# A minibinder on the strand face of a MarR family regulator

The binder covered a set of strands, with their neighbouring loops and the edge of a helix, on a MarR family transcriptional regulator from the Terrabacteria group. This surface combined exposed aromatic rings with a border of charged side chains. All structures and binding outcomes described here were predicted by computation, and none came from an assay.

Target sequence: MDARVAEFITKHAQNLIGLDVALFFQANPQTFDTAEGLARRTHRDVDQVRLALERLAEGRVLDVFSRSEGRYQCYALARDPAAWDLLCSLSEAYVDDLDSRKQIVRLLMRRRREDGPNQPVTDGPDGSSN

Starting minibinder, 64 residues: MPHISEDMVEILKEIVRRFRRNGEFNPATLIVLYEIALDFLREGGEDDPEVEREVYRFLQSLAQ

Backbone model:
Amino acid sequence: MDARVAEFITKHAQNLIGLDVALFFQANPQTFDTAEGLARRTHRDVDQVRLALERLAEGRVLDVFSRSEGRYQCYALARDPAAWDLLCSLSEAYVDDLDSRKQIVRLLMRRRREDGPNQPVTDGPDGSSN
Amino acid sequence: MPHISEDMVEILKEIVRRFRRNGEFNPATLIVLYEIALDFLREGGEDDPEVEREVYRFLQSLAQ
Repeated sequence: MDARVAEFITKHAQNLIGLDVALFFQANPQTFDTAEGLARRTHRDVDQVRLALERLAEGRVLDVFSRSEGRYQCYALARDPAAWDLLCSLSEAYVDDLDSRKQIVRLLMRRRREDGPNQPVTDGPDGSSN
Repeated sequence: MPHISEDMVEILKEIVRRFRRNGEFNPATLIVLYEIALDFLREGGEDDPEVEREVYRFLQSLAQ
């Protein structure tokens, strides 16, 4: 697995919700939306999605558009081509390479236990991918 | 009538500018902007139908 992808997963995706949001932007690169909108599109808890979006923005994968100290805030894919290249590498590792996908899932499952239980989640990716 | 805050207007304008620079401003863009604006209003407890209509008219004016 690419070292940049492993670092990204550890530092900026951190959990299955963060991975889902990142992959959503890879599949829908023209996305521009609020945390509420992205929670609807990913079918995830809005507070967890908001945290994921903040971490992805810290990783320079997303641009943040913000006014009134976050009262009006939304997100889009960062303009830097390096952001797109990273998301494509992540998608390849997760979707196209079974060994890399298993490694990603193991990293995220270990981190899930360390973060404590917020909500029960199903193990790893859906059955069609494994 | 100033039902829409200046900061909300300015962030919506920033979004429009981003879409236009990318060559991506089209009728579907207006729907996306309207959904974003509704999320902003609902988060602030300001989802009055008259305000929602004012926002829609404002977004239409930006599209011209």

At the start, binder helix 1 ran across target Y72, R67, F65 and F32, while helix 2 lay against target F32, D33, T34 and Y72. Each round applied a pair of edits to the running best.

## Helix 1 and the central aromatic patch

In round 1, introducing D7->H and I15->T decreased predicted affinity. Binder D7 had hydrogen-bonded to target S68, and I15 had rested against target F32 and C74. The variant bound in a different pose, with H7 beside target R79 and T15 only grazing target F32. Either the lost hydrogen bond or a polar threonine on a hydrophobic patch could have prompted the move.

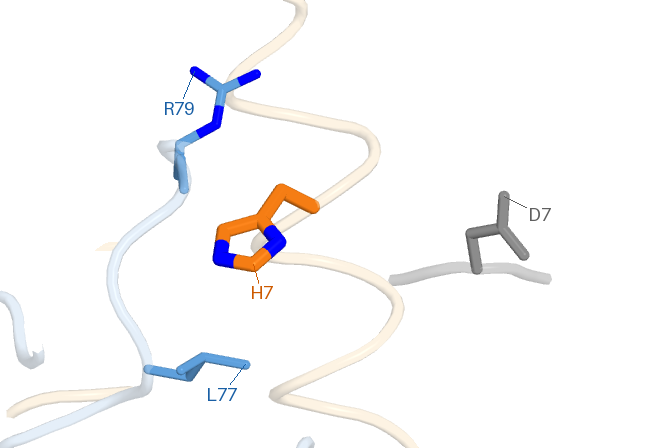
D7->H near target L77 and R79, with the old binder laid onto the new pose, the old side chain in gray, the new one in orange and target residues in blue. The close-ups each come from a single predicted structure, whose polar contacts are dashed; some don't hold up in repeat predictions, and the text doesn't count them.

Round 2 assessed R18->K with E35->N, and predicted binding was about level with the running best, which was retained. Binder K18 still lay against target F32 and F65, but lacked arginine's salt bridge to target D63 and its hydrogen bond to the backbone of target L77. On helix 2, N35 gave up a salt bridge to target R41. These polar links apparently added little net benefit, perhaps partly because R18 had also sat near the like charge of target R79.

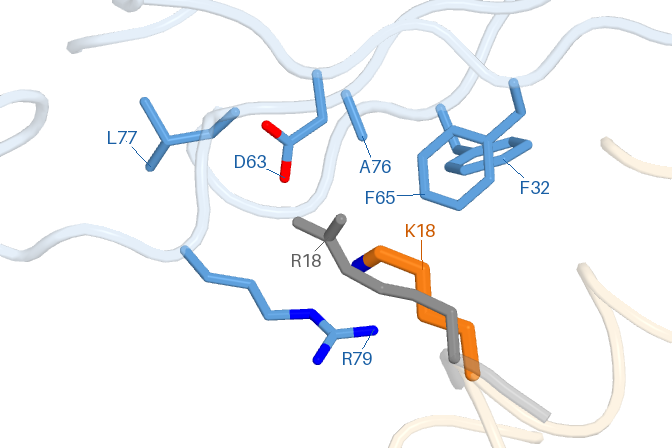
R18->K among target F32, D63, F65, L77 and R79.

Round 3 evaluated I15->V with F19->M, which greatly helped predicted binding. Binder V15 touched target F32 and F65, where isoleucine had touched F32 and C74, and M19 took over the phenylalanine's contact with target F32. Elsewhere, binder I36 reached target T34, and R18 lost its hydrogen bond to target L77. A smaller branched residue and a flexible methionine may have let the helices settle better around the target's rings, though neither edit was tested alone. Both were carried forward.

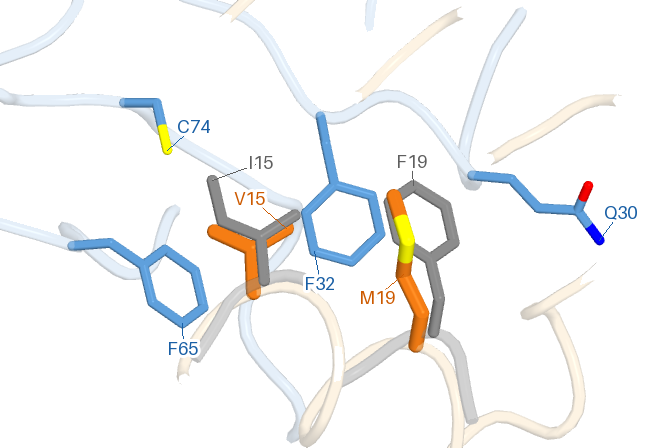
I15->V and F19->M with target Q30, F32, F65 and C74.

For round 4, the edits were E14->K and R18->E, and the computed verdict was strongly destabilizing for binding. Binder E14 had paired with target R67, and binder R18 with target D63. The variant could not be placed reliably on the target, plausibly because each reversal would turn an attraction into a repulsion.

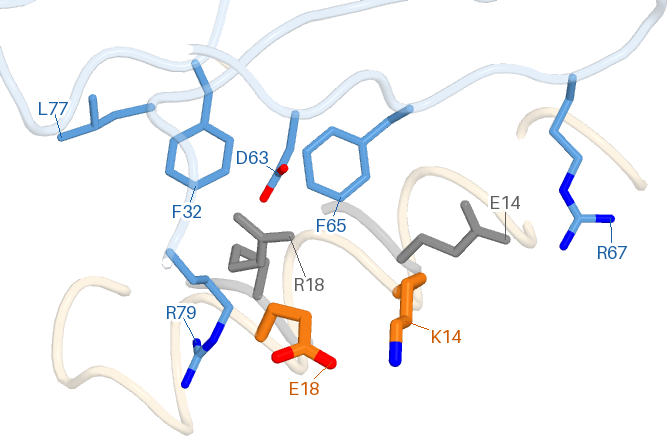
R18->E and E14->K laid onto the earlier pose, near target F32, D63, F65 and R67.

In round 5, M8->V and R18->L within helix 1 heavily disfavored modelled binding. Binder M8 had leaned on target Y72, while R18 had stretched over target F32 and F65 to D63. No dependable complex emerged. Shorter, branched side chains may have fitted these rings poorly, since round 2 suggested that the salt bridge alone was dispensable.

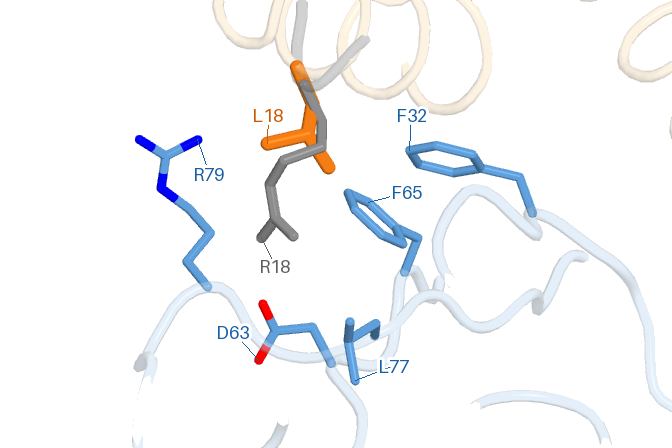
R18->L laid onto the earlier pose, beside target F32, D63, F65 and R79.

## Helix 2 and its flanking loops

Round 6, with E43->Q and E46->K, came back essentially flat in predicted affinity and was not kept. Binder Q43 removed a negative charge near target E36 but made only faint contact, and K46 lost the salt bridge to target R71. The relief and the loss may have cancelled, or both sites may have mattered little.

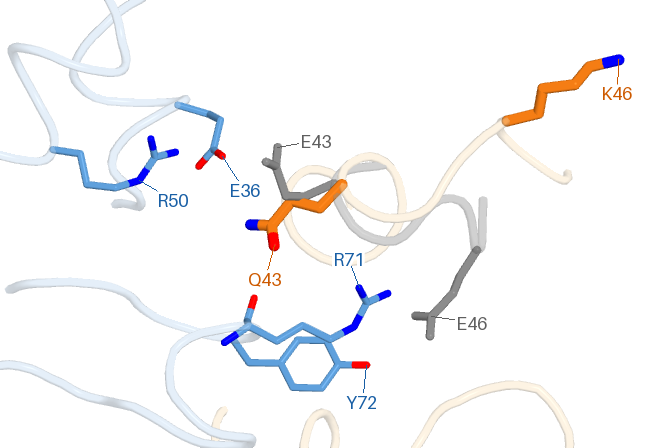
E43->Q and E46->K with target E36, R50, R71 and Y72.

Introducing E24->N and I36->L in round 7 sharply decreased predicted affinity. Binder E24 had touched target Q30, and I36 had nestled against target F32, D33 and T34. The variant's placement was uncertain. Leucine is as hydrophobic as isoleucine but branches farther out, so shape may have mattered at position 36, although the loop edit could also have been responsible.

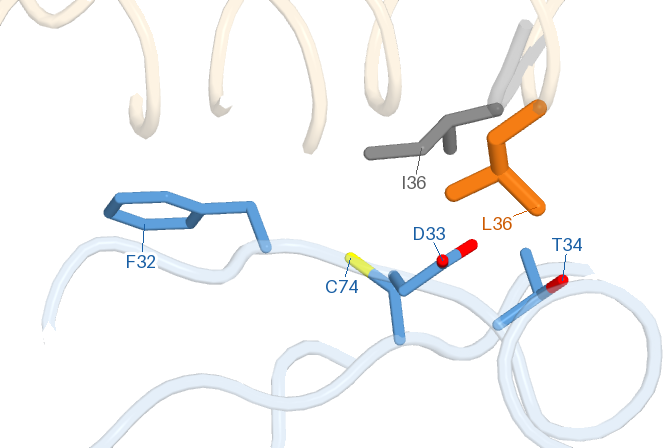
I36->L laid onto the earlier pose, against target F32, D33, T34 and C74.

The round 8 variant, F40->N with E43->H, was predicted to bind far more weakly than the running best. Binder F40 had spanned target T34, Y72 and Q73, with E43 beside target E36, and no trustworthy pose remained after the edits. Position 43 had accepted glutamine in round 6, which made the loss of the large aromatic ring the likelier cause.

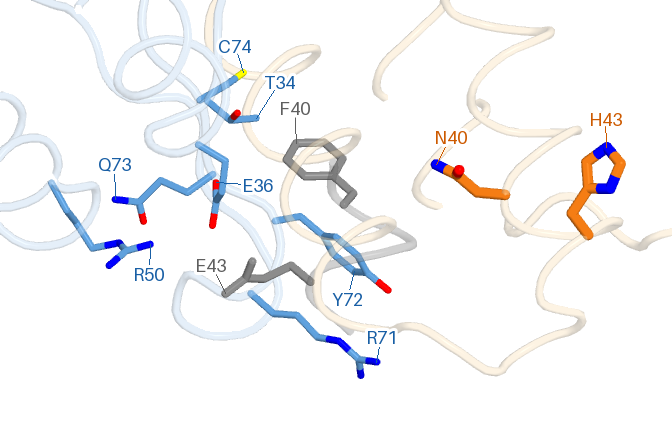
F40->N and E43->H laid onto the earlier pose, near target T34, E36, Y72 and Q73.

Round 9 evaluated E10->W with E46->Y, which badly hurt predicted binding. Binder E10 had only brushed target R67, while E46 had formed a salt bridge with target R71. The variant had no well-defined binding mode. Both edits exchanged an acid for a bulky ring near a target arginine, possibly weakening the charge match.

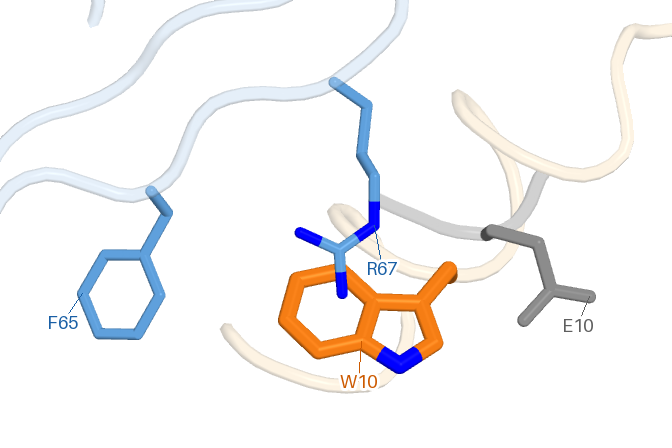
E10->W with target F65 and R67.

Round 10 combined I36->V with E46->Y, a pair computed to be highly destabilizing for binding. The new contacts could not be resolved, but valine would offer less surface to target F32, D33 and T34, and tyrosine could not form the salt bridge to target R71. Because E46->Y also appeared in round 9, the loss could not be assigned to valine alone.

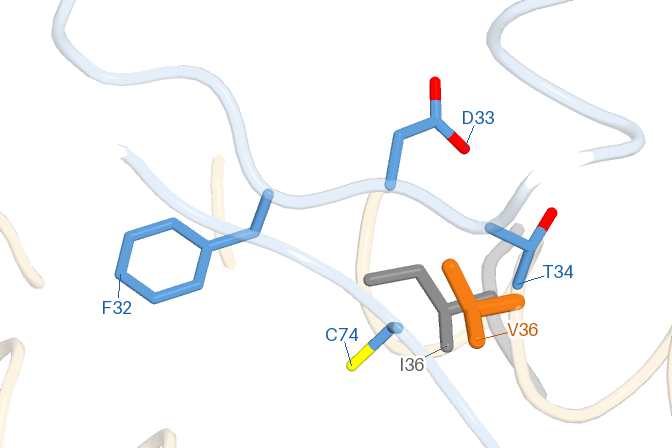
I36->V laid onto the earlier pose, against target F32, D33, T34 and C74.

## Helix 1 from target Y72 to R79

In round 11, S5->D and R21->L strongly disfavored predicted binding. Binder D5 kept serine's hydrogen bond to target Y72, whereas L21 nearly lost the contact that arginine had made with target R79. The salt bridge to target R67 passed from binder E14 to D7, and binder V15 and R18 both left target F65. That loss may have outweighed new contacts with target L77 and Q30, though it was unclear which edit caused the shift.

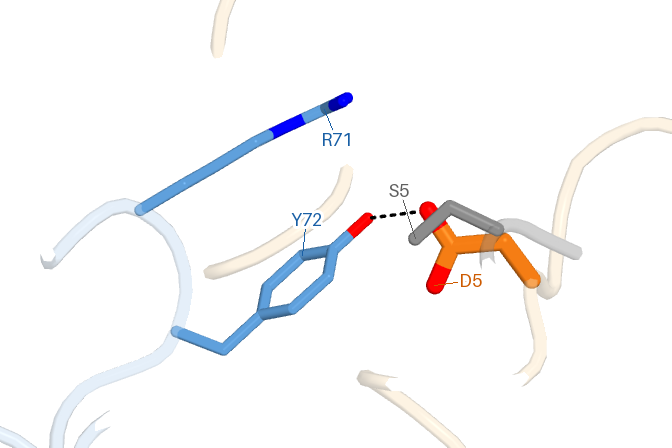
S5->D beside target R71 and Y72.

Round 12, with I11->L and E43->G, came back far down in predicted affinity. Binder I11 had sat among target F65, S66, R67 and Y72, and E43 against target E36. The variant found no reliable seat. Leucine may have altered the fit, and glycine, a poor helix former, may have loosened helix 2.

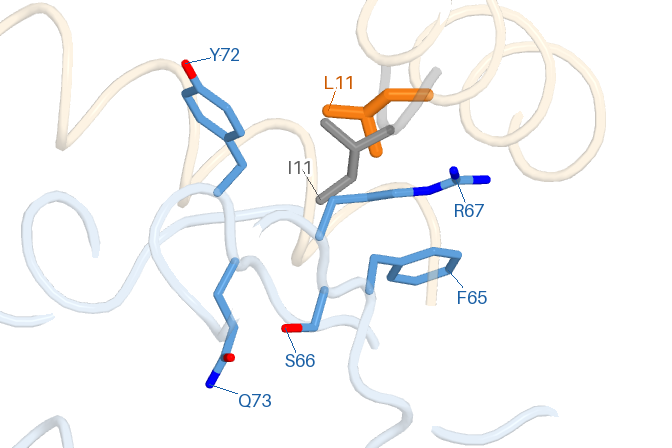
I11->L laid onto the earlier pose, among target F65, S66, R67 and Y72.

Introducing D7->N and E10->Y in round 13 greatly lowered expected affinity. Binder D7 had hydrogen-bonded to target S68 and, like E10, had been near target R67. The new pose was too uncertain to interpret. As in round 9, removing acids beside this basic stretch of the target was a plausible cause.

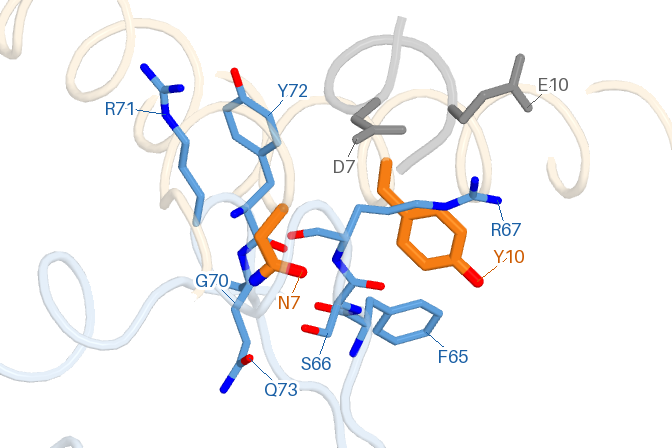
D7->N and E10->Y laid onto the earlier pose, near target F65, R67, R71 and Y72.

## The rim of the interface

Round 14 assessed E14->R with E24->D, and modelled binding was much weaker than that of the running best. The binder adopted another pose, in which R14 had no consistent partner and D24 met target R41, where E24 had met target Q30. Replacing the acidic partner of target R67 with another arginine may have driven the move.

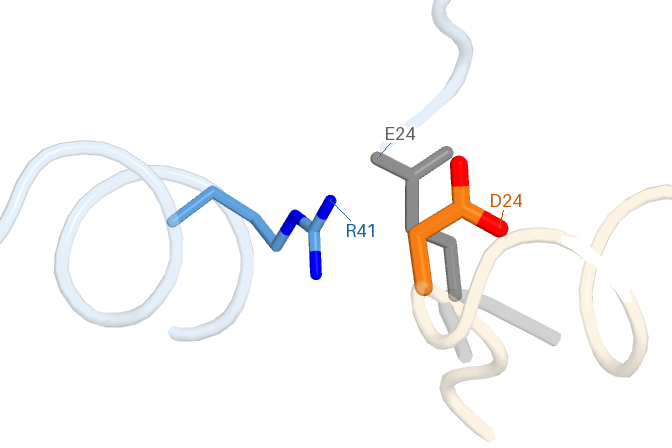
E24->D beside target R41, with the old binder laid onto the new pose.

Round 15 evaluated E24->I with E35->S, which helped predicted binding. Binder I24 kept the contact with target Q30 and added target F32, while binder I36 gained target C74. Binder S35 lost the salt bridge to target R41 and only skimmed target R40. Fuller hydrophobic cover of target F32 was a reasonable explanation, although the edits were not separated. Both joined the running best.

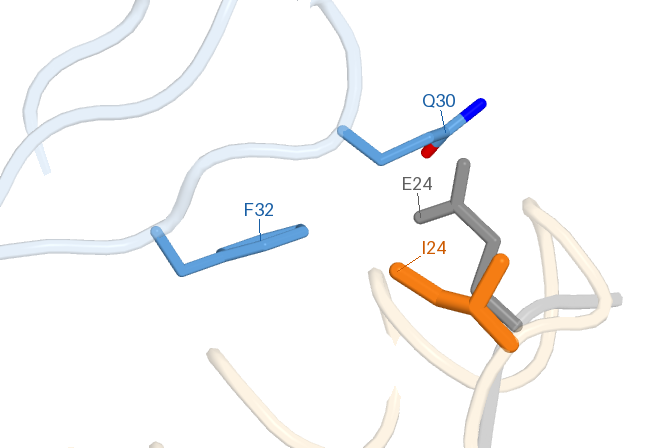
E24->I with target Q30 and F32.

For round 16, the edits were N22->L and E43->I, and the computed verdict was roughly neutral for binding. Binder L22 traded a hydrogen bond to target Q30 for contact with target F32, and I43 stayed against target E36 without the like charge. Extra hydrophobicity at these edges seemed to bring no net gain, and neither edit was kept.

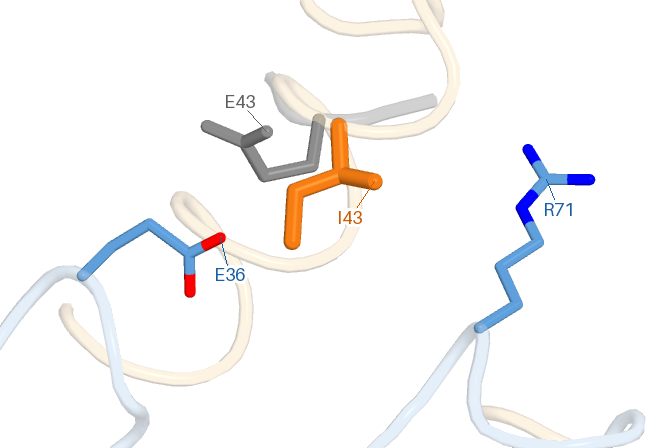
E43->I near target E36 and R71.

## The site between target F65 and Y72

In round 17, I11->L and R21->E had a broadly neutral influence on predicted binding and were not carried forward. Binder L11 met target F65, S66, R67 and Y72, as isoleucine had. Binder E21 replaced a like-charge approach to target R79 with a salt bridge, while I36 lost target C74. Either leucine was tolerated here, or the new salt bridge masked its cost.

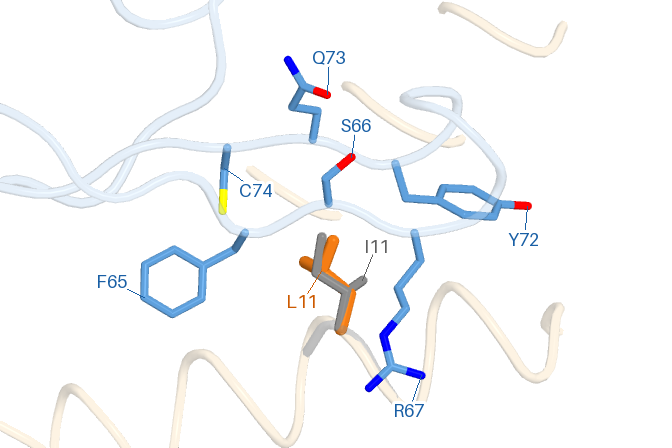
I11->L among target F65, S66, R67 and Y72.

Round 18, with M8->Q and I11->L, came back steeply down in predicted affinity. Binder L11 again kept its neighbours, and Q8 stayed against target Y72 and hydrogen-bonded to it. Binder S5 lost its own hydrogen bond to that tyrosine, and binder R21 and I36 lost close contact with target R79 and C74, respectively. Comparison with round 17 cast suspicion on the polar glutamine, but the absence of R21->E left room for a cost from leucine.

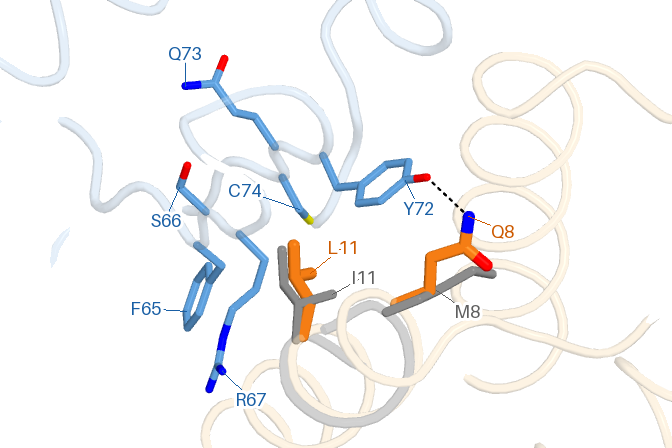
I11->L and M8->Q with target F65, S66, R67 and Y72.

Introducing D7->E and I11->F in round 19 severely decreased predicted affinity, and no credible pose was found. Phenylalanine may have been too large for the space binder I11 had filled between target F65 and Y72, and the longer glutamate may have missed the hydrogen bond to target S68.

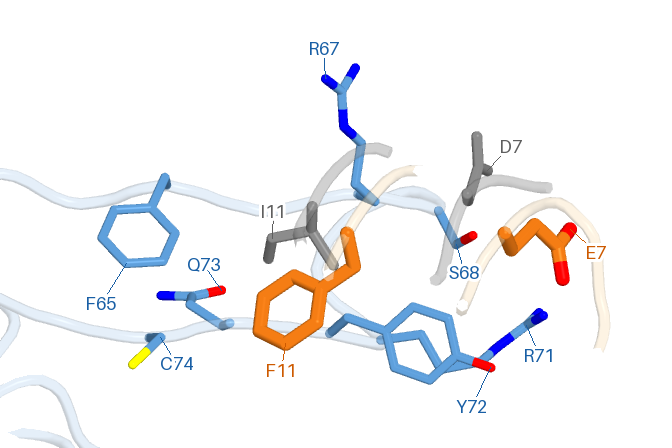
I11->F and D7->E laid out with target F65, R67, S68 and Y72.

## The whole interface

The best design came from round 15 and carried I15->V, F19->M, E24->I and E35->S. It was predicted to bind far better than the starting design, and its interface was modelled with confidence.

Final sequence: MPHISEDMVEILKEVVRRMRRNGIFNPATLIVLYSIALDFLREGGEDDPEVEREVYRFLQSLAQ

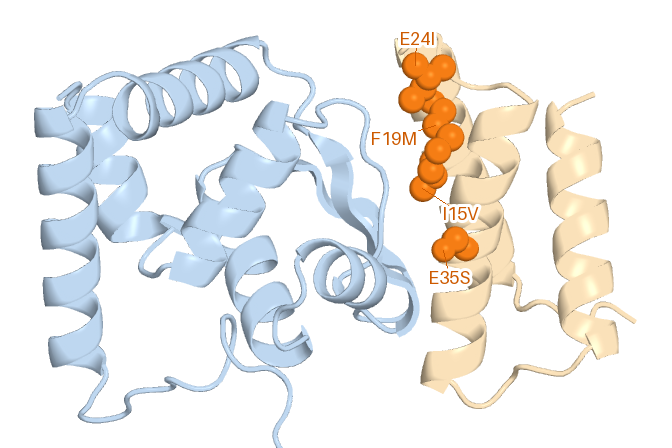
The final complex, with the target in pale blue, the binder in pale orange and the side chains that differ from the start as orange spheres.

Because edits came in pairs, the preferences of single positions remained inferences. The predictions favored aliphatic cover around target F32 and F65, supplied by valine at binder position 15, methionine at 19 and isoleucine at 24 and 36, with a long basic side chain at 18. Around target Y72, they favored keeping binder M8, I11 and the aromatic F40. Beside target R67 and S68, they favored acids at binder positions 7, 10 and 14.

Binder positions 22, 35 and 43 accepted some substitutions, and the outer salt bridges to target R41 and R71 appeared dispensable. The predictions argued against positive charge facing target R67, polar replacements for the central hydrophobic residues, bulky rings at binder positions 10, 11 and 46, a reshaped side chain at 36, and glycine at 43 in helix 2.